Designing a minibinder against a bacterial abortive infection protein-like C-terminal domain

How can a small helical protein hold on to a surface that is partly oily and partly charged? The site on this bacterial target, an abortive infection protein-like C-terminal domain, mixes leucines and alanines with histidines, lysines and arginines. A binder has to cover the nonpolar patches while giving polar groups partners to replace the water they lose.

The target sequence: MTMDWCPGIREACNHWRNAPMLQQNLEALEQTLDQNNDACIDCAKTMVEVVCRVIVESFHTPLTPLKPVQETPRLSDWLSAAVRALKLGDIRDEKFKKLVSSHHKLAGALNDLRNQAGPASHGKDPYLERLAIHHRRSAVLAADAIVAFLHKAYLDAQLDPSSSREPWARFADDNVLIDEHVGLAVETDDEGLTSLQFLLPGGDVLPLSIEVSRLLYQLDREAYVEALNAARSANSEAMDHTSHSSLLGTEAHDEEENP

The starting binder, 87 residues long: SEKEALRELLDAAEELLEAAIEELEDTKAARKFKKLAKQLVEKAKRELTPELVGAVVDIAQEAFQIVAGEGGDLERLIERLEELLEE

Here is the predicted structure of the unmutated complex.
């Protein structure tokens, strides 16, 4: 029974189950690992890049651009972008960067030692085989740690309602607490502008000015359509009533222009 | 030379091991691991054999997995250190 070198990568791929790029790269990584193929080193680096891209694209908007600016971004550009998207920059994050950097230095030393052995040594030398295993493991473990760290940071960001992309239902306990303690009133000013008044415990009020159409469009698209149809009917009746009143003035109706 | 390359590999493995040790929770097992890991590194510096350097690399990689939350068993790693140091 061999130790699993990529449990964090597997967990991230299980989370983003519907991301085919991640699934295809996991299959490639697993295949090359089973074959003792040095290509797993490149597969592991690609996995880090793809995870970074998934994270960045989850947070990227035109108003909050997070994608790398380079025409052909490298892995380091995507990693930097993912770190920014997750707002990582505290002292814990610096210790993680040092740990990953130390691991990459180990991988480099292993690669250099393998290169000094040269192509004249076949892969049958037990020393060279052990060195190759250490090199592959070092590269895969570094990639796995980066992915595990980023995945956990991503999940933590989803637990906070201020930063989460999860649906309302994810926060059921918090929702119940709000629904039990916060009142709602509707106010309309002298100009007909509607606002929602959220009545907090302690007497403070959170006002929200919002167009009725925006509220319906965002919360209940079917209700939006019903409201639109009703408004169209009312507008047609007002036009017909106005036209009918003008027709009491006889034959000067605007519809007479449209034969 | 091969000896110089082994020294570079050992130095890199020691650096990774120290970074991982910094991340361990301060438990009785972690303090024992730190002590034994330091002893193994010093033995590998004195003897500078592929076997001892490879053992330090293995220990560093497993410590890394433990602190990264990727599995591993610190007590089992301590037992391996004790066996390696008996020689």
């Amino acid at each position: 029974m061999t130790m699993d070198w990529c449990p964090g990568i597997r967990e991230a791929c299980n989370h983003w189950r519907n991301a085919p790029m991640l699934q295809q790269n996991l299959e490639a990584l697993e295949q090359t690992l089973d074959q003792n193929n040095d290509a797993c080193i490149d597969c592991a680096k690609t996995m880090v890049e793809v995870v970074c891209r998934v994270i960045v694209e989850s947070f990227h908007t035109p108003l909050t651009p997070l994608k790398p600016v380079q025409e052909t971004p490298r892995l380091s550009d995507w990693l930097s972008a993912a770190v920014r998207a997750l707002k990582l920059g505290d002292i814990r994050d610096e210790k993680f960067k040092k740990l990953v950097s130390s691991h990459h230095k180990l991988a480099g030393a292993l690669n250099d030692l393998r290169n000094q052995a040269g192509p004249a040594s076949h892969g049958k030398d037990p020393y060279l085989e052990r060195l190759a295993i250490h090199h592959r493991r070092s590269a895969v473990l570094a990639a796995d740690a980066i992915v595990a760290f980023l995945h956990k940071a991503y999940l933590d960001a989803q637990l906070d309602p201020s930063s989460s992309r999860e649906p309302w239902a994810r926060f059921a306990d918090d929702n119940v607490l709000i629904d039990e303690h916060v009142g709602l009133a509707v106010e309309t000013d002298d100009e007909g502008l509607t606002s929602l008044q959220f009545l907090l415990p302690g007497g403070d009020v959170l006002p929200l000015s919002i167009e009725v159409s925006r509220l319906l469009y965002q919360l209940d698209r079917e209700a939006y359509v019903e409201a639109l149809n009703a408004a169209r009917s009312a507008n047609s009746e007002a036009m017909d009533h106005t036209s009918h009143s003008s027709l009491l003035g006889t034959e000067a109706h605007d519809e007479e222009e449209n034969p | 030379s091969e000896k110089e390359a082994l020294r570079e590999l050992l130095d890199a493995a020691e650096e990774l091991l120290e970074a991982a040790i910094e991340e361990l929770e301060d438990t009785k097992a972690a303090r024992k691991f730190k002590k034994l890991a330091k002893q193994l590194v010093e033995k590998a510096k004195r003897e500078l054999t592929p076997e001892l350097v490879g053992a330090v690399v293995d220990i560093a990689q497993e410590a890394f997995q433990i602190v990264a939350g990727e599995g591993g068993d610190l007590e089992r790693l301590i037992e391996r250190l004790e066996e390696l140091l008996e020689e």

The binder meets the site mainly with its first and third helices. All structures and binding effects described here are computed, and none is measured. Each mutant is built on and compared with the template, meaning the best design so far. Mutations always refer to the binder.

What would you expect if the binder carried Val57Ala?

Result: Expect roughly unchanged binding. Val57, in the third helix, rests against the target's Leu106 and His134. Alanine only grazes Leu106, but the binder's Gln61 now makes contact with that leucine, which may offset the lost bulk. The template keeps valine.

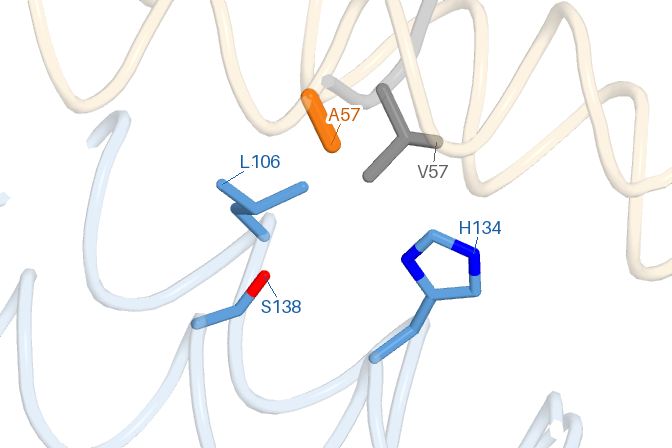
Val57Ala beside target Leu106, His134 and Ser138, with the old side chain in gray, the new one in orange and target residues in blue. In every panel, a dashed line is a polar contact in that particular model; the text counts only contacts that most of the models share.

Glu22Arg together with Asp58Ser: keep or toss, going by predicted binding?

Result: Either, since predicted binding is about the same. In the first helix, Glu22 forms a salt bridge with the target's Lys98, whereas arginine puts a like charge beside it. In the third helix, serine gives up the hydrogen bond from Asp58 to the target's His134 and only brushes Arg137. Both changes look costly on paper, so perhaps neither interaction is essential in this template. The pair is not carried forward.

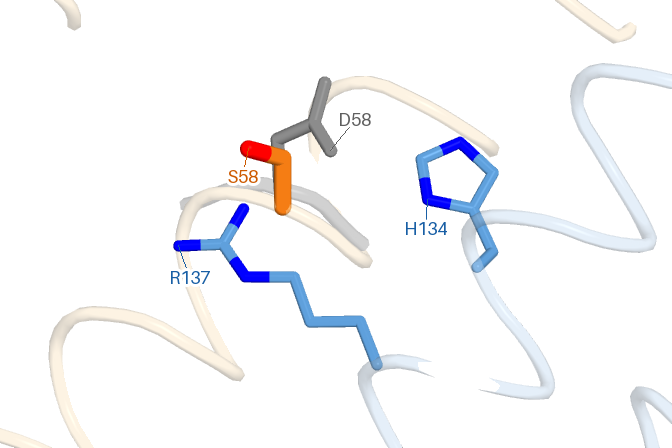
Asp58Ser with target His134 and Arg137.

How does Ala19Asn change predicted affinity for the target?

Result: It probably raises it. Ala19, in the first helix, touches the target's Leu99. Asparagine instead lies against the target's Lys98 and hydrogen bonds to its backbone. A short amide can reach a polar partner that a methyl group cannot use, which plausibly explains the gain. Asn19 enters the template.

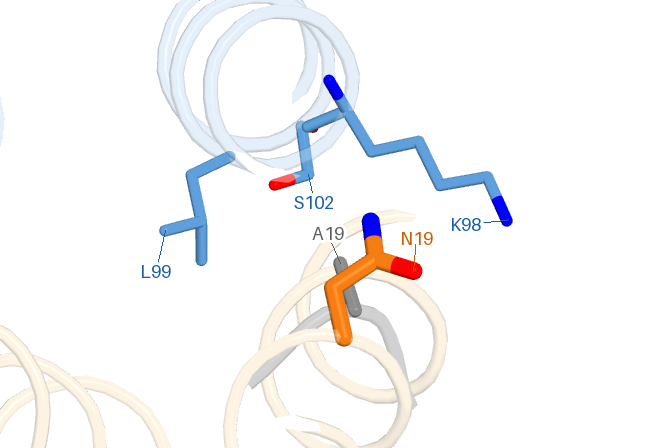
Ala19Asn with target Lys98, Leu99 and Ser102.

Is the Gln61Tyr mutant a predicted gain, loss or neutral for binding?

Result: A loss. Gln61, in the middle of the third helix, hydrogen bonds to the backbone of the target's His134 and lies along Arg137 and Leu141. Tyrosine trades these for contacts with His103, Leu106, Ser138 and Ala142.

Elsewhere, the binder's Glu2, Leu6 and Glu51 gain contacts, while its Leu9, Val57 and Phe64 lose hold of target Leu113, His134 and Leu141, respectively. The ring may be shifting the binder's seating as well as removing a hydrogen bond. Glutamine stays.

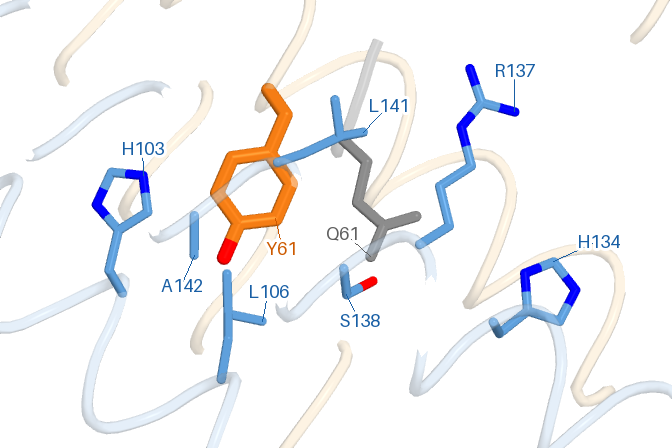
Gln61Tyr among target His103, Leu106, His134, Arg137, Ser138, Leu141 and Ala142.

Were the binder to carry Leu16Gln, how would it fare relative to the template?

Result: Likely on par. Leu16, in the first helix, sits against the target's Ser102 and His103. Glutamine preserves those contacts and adds a hydrogen bond to His103, while the binder's Leu9 loses touch with target Leu113. These polar neighbors seem to accept an amide about as readily as a hydrocarbon. Leucine is retained.

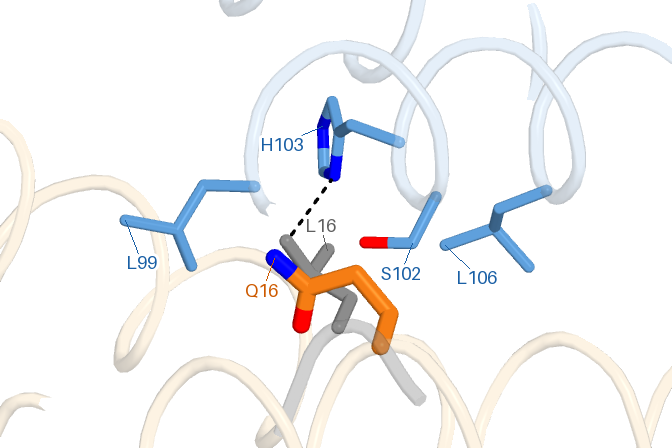
Leu16Gln with target Leu99, Ser102, His103 and Leu106.

Does Glu62Asp weaken the predicted interaction with the target?

Result: No, the modelled interaction tightens greatly. Glu62, in the third helix, hardly reaches the target's Arg137, but aspartate forms a salt bridge with it. The charge is identical, so the benefit probably comes from placement: one methylene fewer leaves a less flexible side chain whose carboxylate meets the arginine. The gain comes even though the binder's Glu22 loses its salt bridge to target Lys98. Asp62 joins Asn19 in the template.

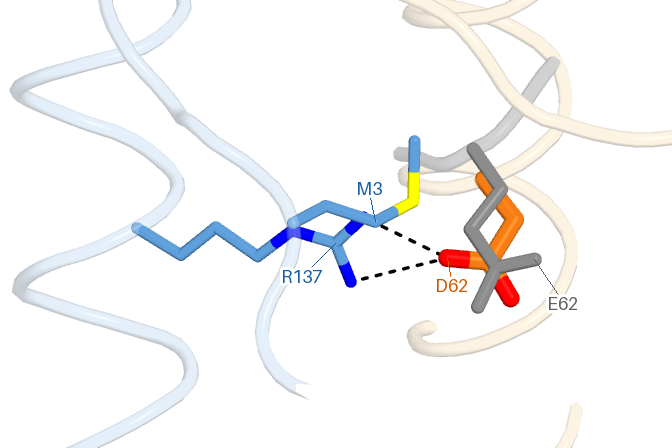
Glu62Asp with target Met3 and Arg137.

What would you expect from Glu51Trp combined with Gln65Asn?

Result: Expect weaker binding, most likely. Both positions are in the third helix. Residue 51 only skims the target's Arg130, whether it is glutamate or tryptophan. Gln65 does much more, hydrogen bonding to the target's Asp4 backbone and Arg137 side chain while touching Met3 and Leu141.

Asparagine has the same amide on a shorter stem, and it makes neither hydrogen bond and only faint contact. The binder's Asn19 also slips off target Lys98. Lost reach at position 65 is a reasonable suspect, although the two mutations are not tested separately. Both are dropped.

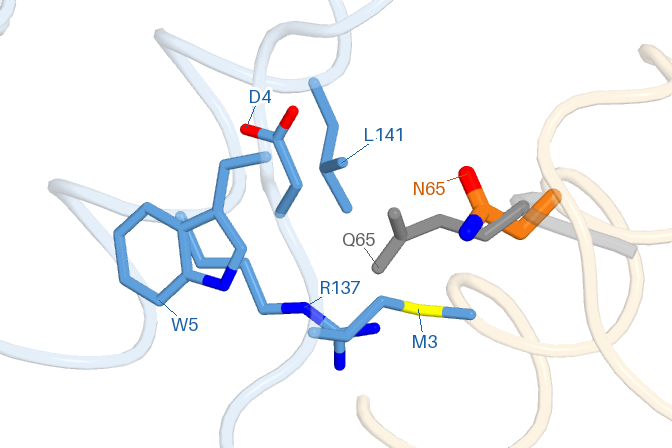
Gln65Asn with target Met3, Asp4, Trp5, Arg137 and Leu141.

Leu16Met: keep or toss, going by predicted binding?

Result: Either, as binding is predicted to be about the same. Methionine maintains leucine's contacts with the target's Ser102 and His103 and extends to Leu106, while the binder's Glu15 loses contact with Ser102. Taken with the glutamine mutant, this suggests that position 16 accepts flexible, medium-sized side chains of differing polarity. The template is unchanged.

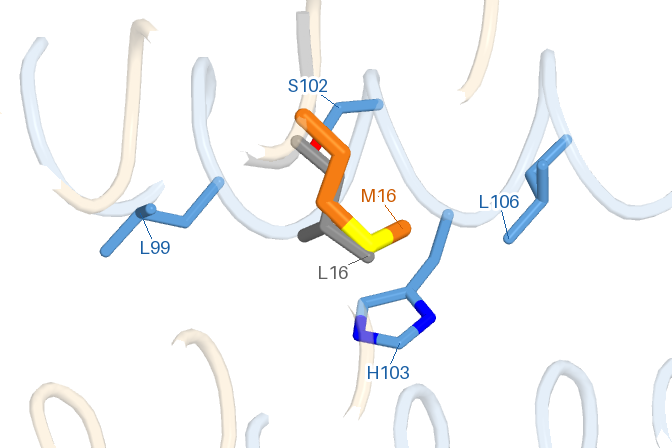
Leu16Met with target Leu99, Ser102, His103 and Leu106.

How do Leu16Phe and Asp58Ala together change predicted affinity?

Result: They probably lower it. Phenylalanine touches the same target residues as methionine does, Ser102, His103 and Leu106, but with a rigid ring. In this template, Asp58 forms a salt bridge with the target's Arg130 and both touches and hydrogen bonds to His134. Alanine leaves only glancing contact with His134 and Arg137, and the binder's Phe64 also parts from target Leu141.

The ring, the missing carboxylate or both could be responsible. The earlier pair containing Asp58Ser is neutral on a different template, which cautions against blaming position 58 alone. Neither mutation is kept.

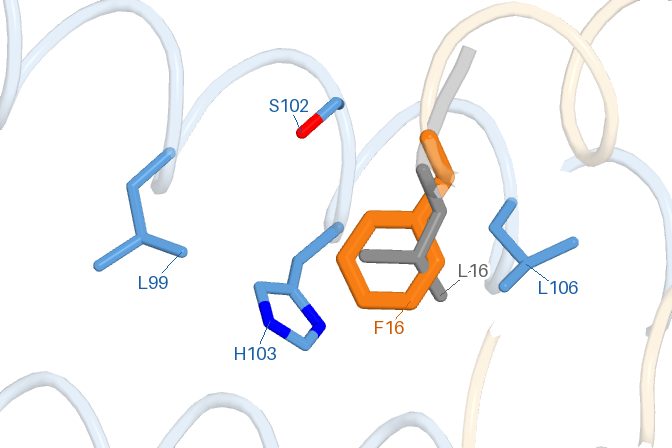
Leu16Phe with target Leu99, Ser102, His103 and Leu106.

Is the Gln65Asp mutant a predicted gain, loss or neutral for binding?

Result: A large loss. An acid near the target's Arg137 might seem attractive, but aspartate scarcely meets Arg137 or Leu141. Glutamine's hydrogen bonds to Arg137 and the Asp4 backbone disappear, along with its Met3 contact. Aspartate is probably too short, and it has no side-chain hydrogen bond donor. The return of the salt bridge between binder Glu22 and target Lys98 does not make up for this. Gln65 stays.

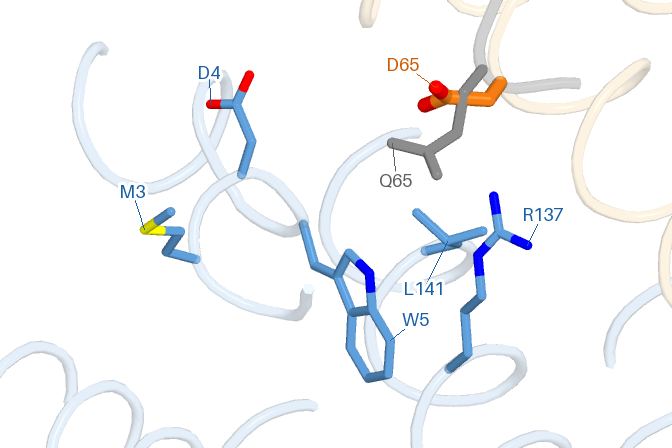
Gln65Asp with target Met3, Asp4, Trp5, Arg137 and Leu141.

Were Gln61Tyr applied to the present template, which includes Asp62, how would the mutant fare?

Result: Likely far worse than the template. Tyrosine hydrogen bonds to the target's His103 and to both the side chain and backbone of Ser138, and it also touches Leu106, Arg137 and Leu141. Yet the bond to the His134 backbone is gone again, and the binder's Val57 and Phe64 lose their contacts with target Leu106 and Leu141. The ring seems to gain its contacts at its neighbors' expense. It is discarded.

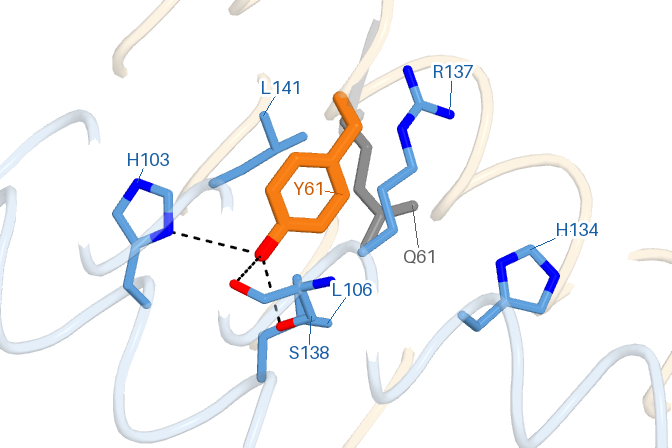
Gln61Tyr among target His103, Leu106, His134, Arg137, Ser138 and Leu141.

Does Gln65Trp weaken the predicted interaction with the target?

Result: Yes, it weakens it greatly in the model. Tryptophan lies against the target's Trp5, Pro7 and Leu141, and the binder's Glu70 loses its own contact with Pro7. Like asparagine and aspartate, it lacks glutamine's hydrogen bonds to the Asp4 backbone and Arg137. Shorter and bulkier replacements share this defect, suggesting that the position needs an amide at the right distance. The template keeps Gln65.

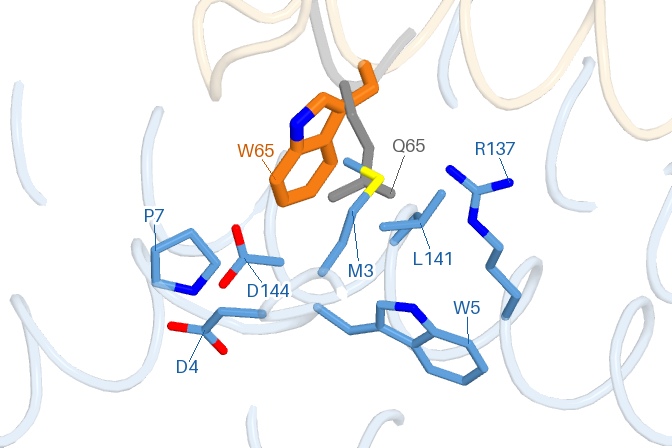
Gln65Trp with target Met3, Asp4, Trp5, Pro7, Arg137, Leu141 and Asp144.

What would you expect if the binder carried Gln61Asp?

Result: Expect weaker binding, probably. Aspartate forms a salt bridge with the target's Arg137, hydrogen bonds to His103 and Ser138, and touches Leu141, so its contacts alone do not predict a loss. Like tyrosine, however, it gives up the hydrogen bond to the His134 backbone, which may be what makes glutamine suitable. Partly burying a charge could add to the cost. Gln61 remains.

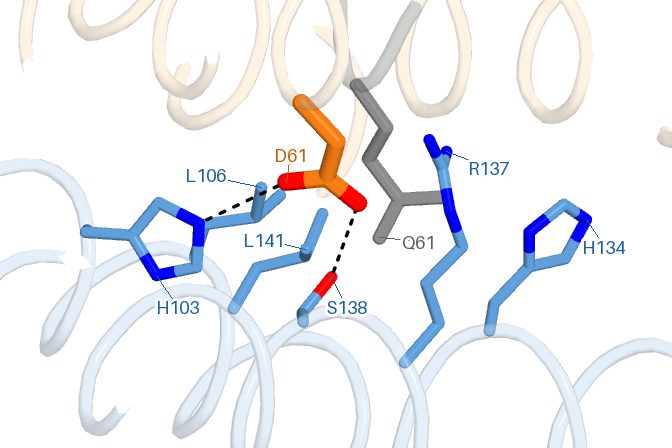
Gln61Asp among target His103, Leu106, His134, Arg137, Ser138 and Leu141.

Gly54Leu together with Ala68Thr: keep or toss, going by predicted binding?

Result: Keep, since predicted binding improves. Both lie in the third helix. Gly54 has only marginal contact with the target's Arg130 and His134, whereas leucine settles against Tyr127 and Arg130. Ala68 has no consistent partner, whereas threonine reaches the target's Ala145.

Nearby, the binder's Asp58 swaps its hydrogen bond to target His134 for a salt bridge with Arg137, and Gln61 gains a Leu106 contact and a hydrogen bond to the His134 side chain. Binder Ala12 loses contact with target Lys105. Filling unused space probably helps, and leucine also suits a helix better than glycine, but the credit cannot be divided between the mutations. Both enter the template.

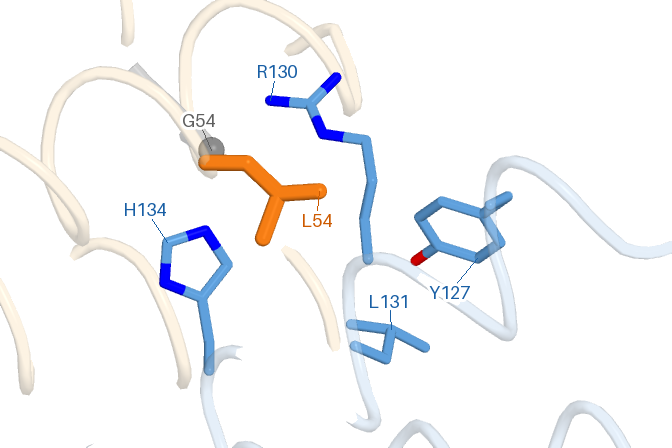
Gly54Leu with target Tyr127, Arg130, Leu131 and His134.

How does Glu70Gln change predicted affinity for the target?

Result: It probably leaves it about the same. Glu70, in a loop after the third helix, hydrogen bonds to the target's Gly8 backbone and touches Ala148, but sits near the like-charged Asp144. Glutamine removes that repulsion, hydrogen bonds to Asp144 and the Leu141 backbone, and touches Ala145. It also gives up the Gly8 and Ala148 contacts, and the binder's Gln61 loses contact with target Leu141. The exchanges appear to balance, and Glu70 stays.

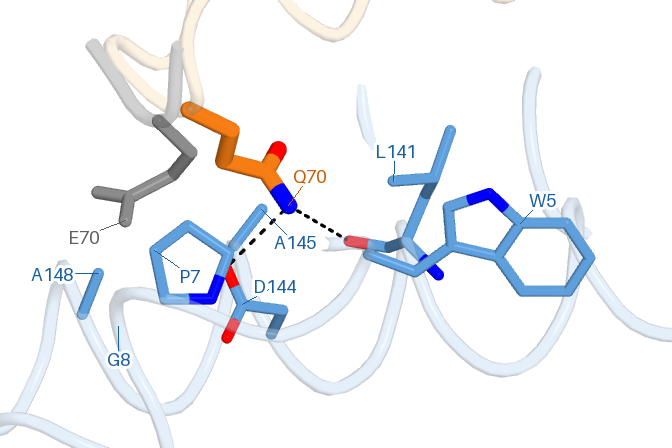
Glu70Gln with target Trp5, Pro7, Gly8, Leu141, Asp144, Ala145 and Ala148.

The best design overall carries Ala19Asn, Gly54Leu, Glu62Asp and Ala68Thr. It is predicted to bind far better than the starting binder, and its interface is modelled with confidence.

The final sequence: SEKEALRELLDAAEELLENAIEELEDTKAARKFKKLAKQLVEKAKRELTPELVLAVVDIAQDAFQIVTGEGGDLERLIERLEELLEE

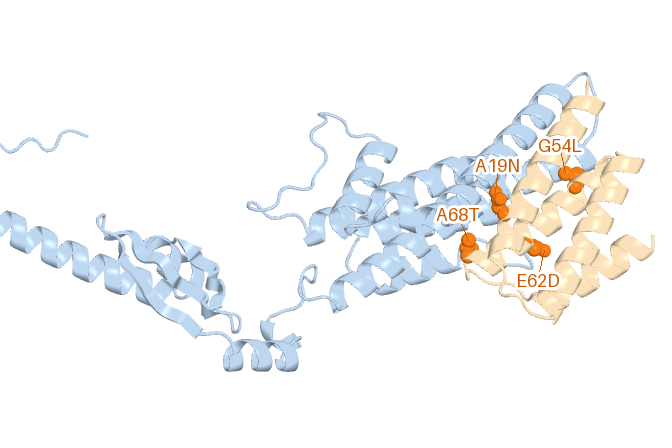
The whole final complex, with the target in pale blue, the binder in pale orange and the side chains that differ from the start as orange spheres.

What does this target want from a binder? The predictions favor precisely placed polar groups along the third helix: glutamine at 61 for the target's His134 backbone, aspartate at 62 for Arg137, and glutamine at 65 for Arg137 and the Asp4 backbone. Around them, they favor leucine at 54 and threonine at 68 as a pair, covering target Tyr127, Arg130 and Ala145. On the first helix they favor asparagine at 19, which in the final model touches target Lys98 and hydrogen bonds to Ser102.

Nonpolar contact comes from the binder's Leu9, against target Ala109 and Leu110, and Phe64, against Leu99, His103, Leu141 and Ala145, although neither is tested by mutation. There is predicted latitude at 16 for leucine, methionine or glutamine, at 57 for valine or alanine, and at 70 for glutamate or glutamine.

The predictions argue against replacing Gln61 or Gln65 with either a large aromatic ring or a short acid, even when the newcomer makes fresh contacts. They also disfavor Leu16Phe with Asp58Ala and Glu51Trp with Gln65Asn, as pairs. At this site, the reach and placement of a side chain appear to matter more than how much of the target it touches.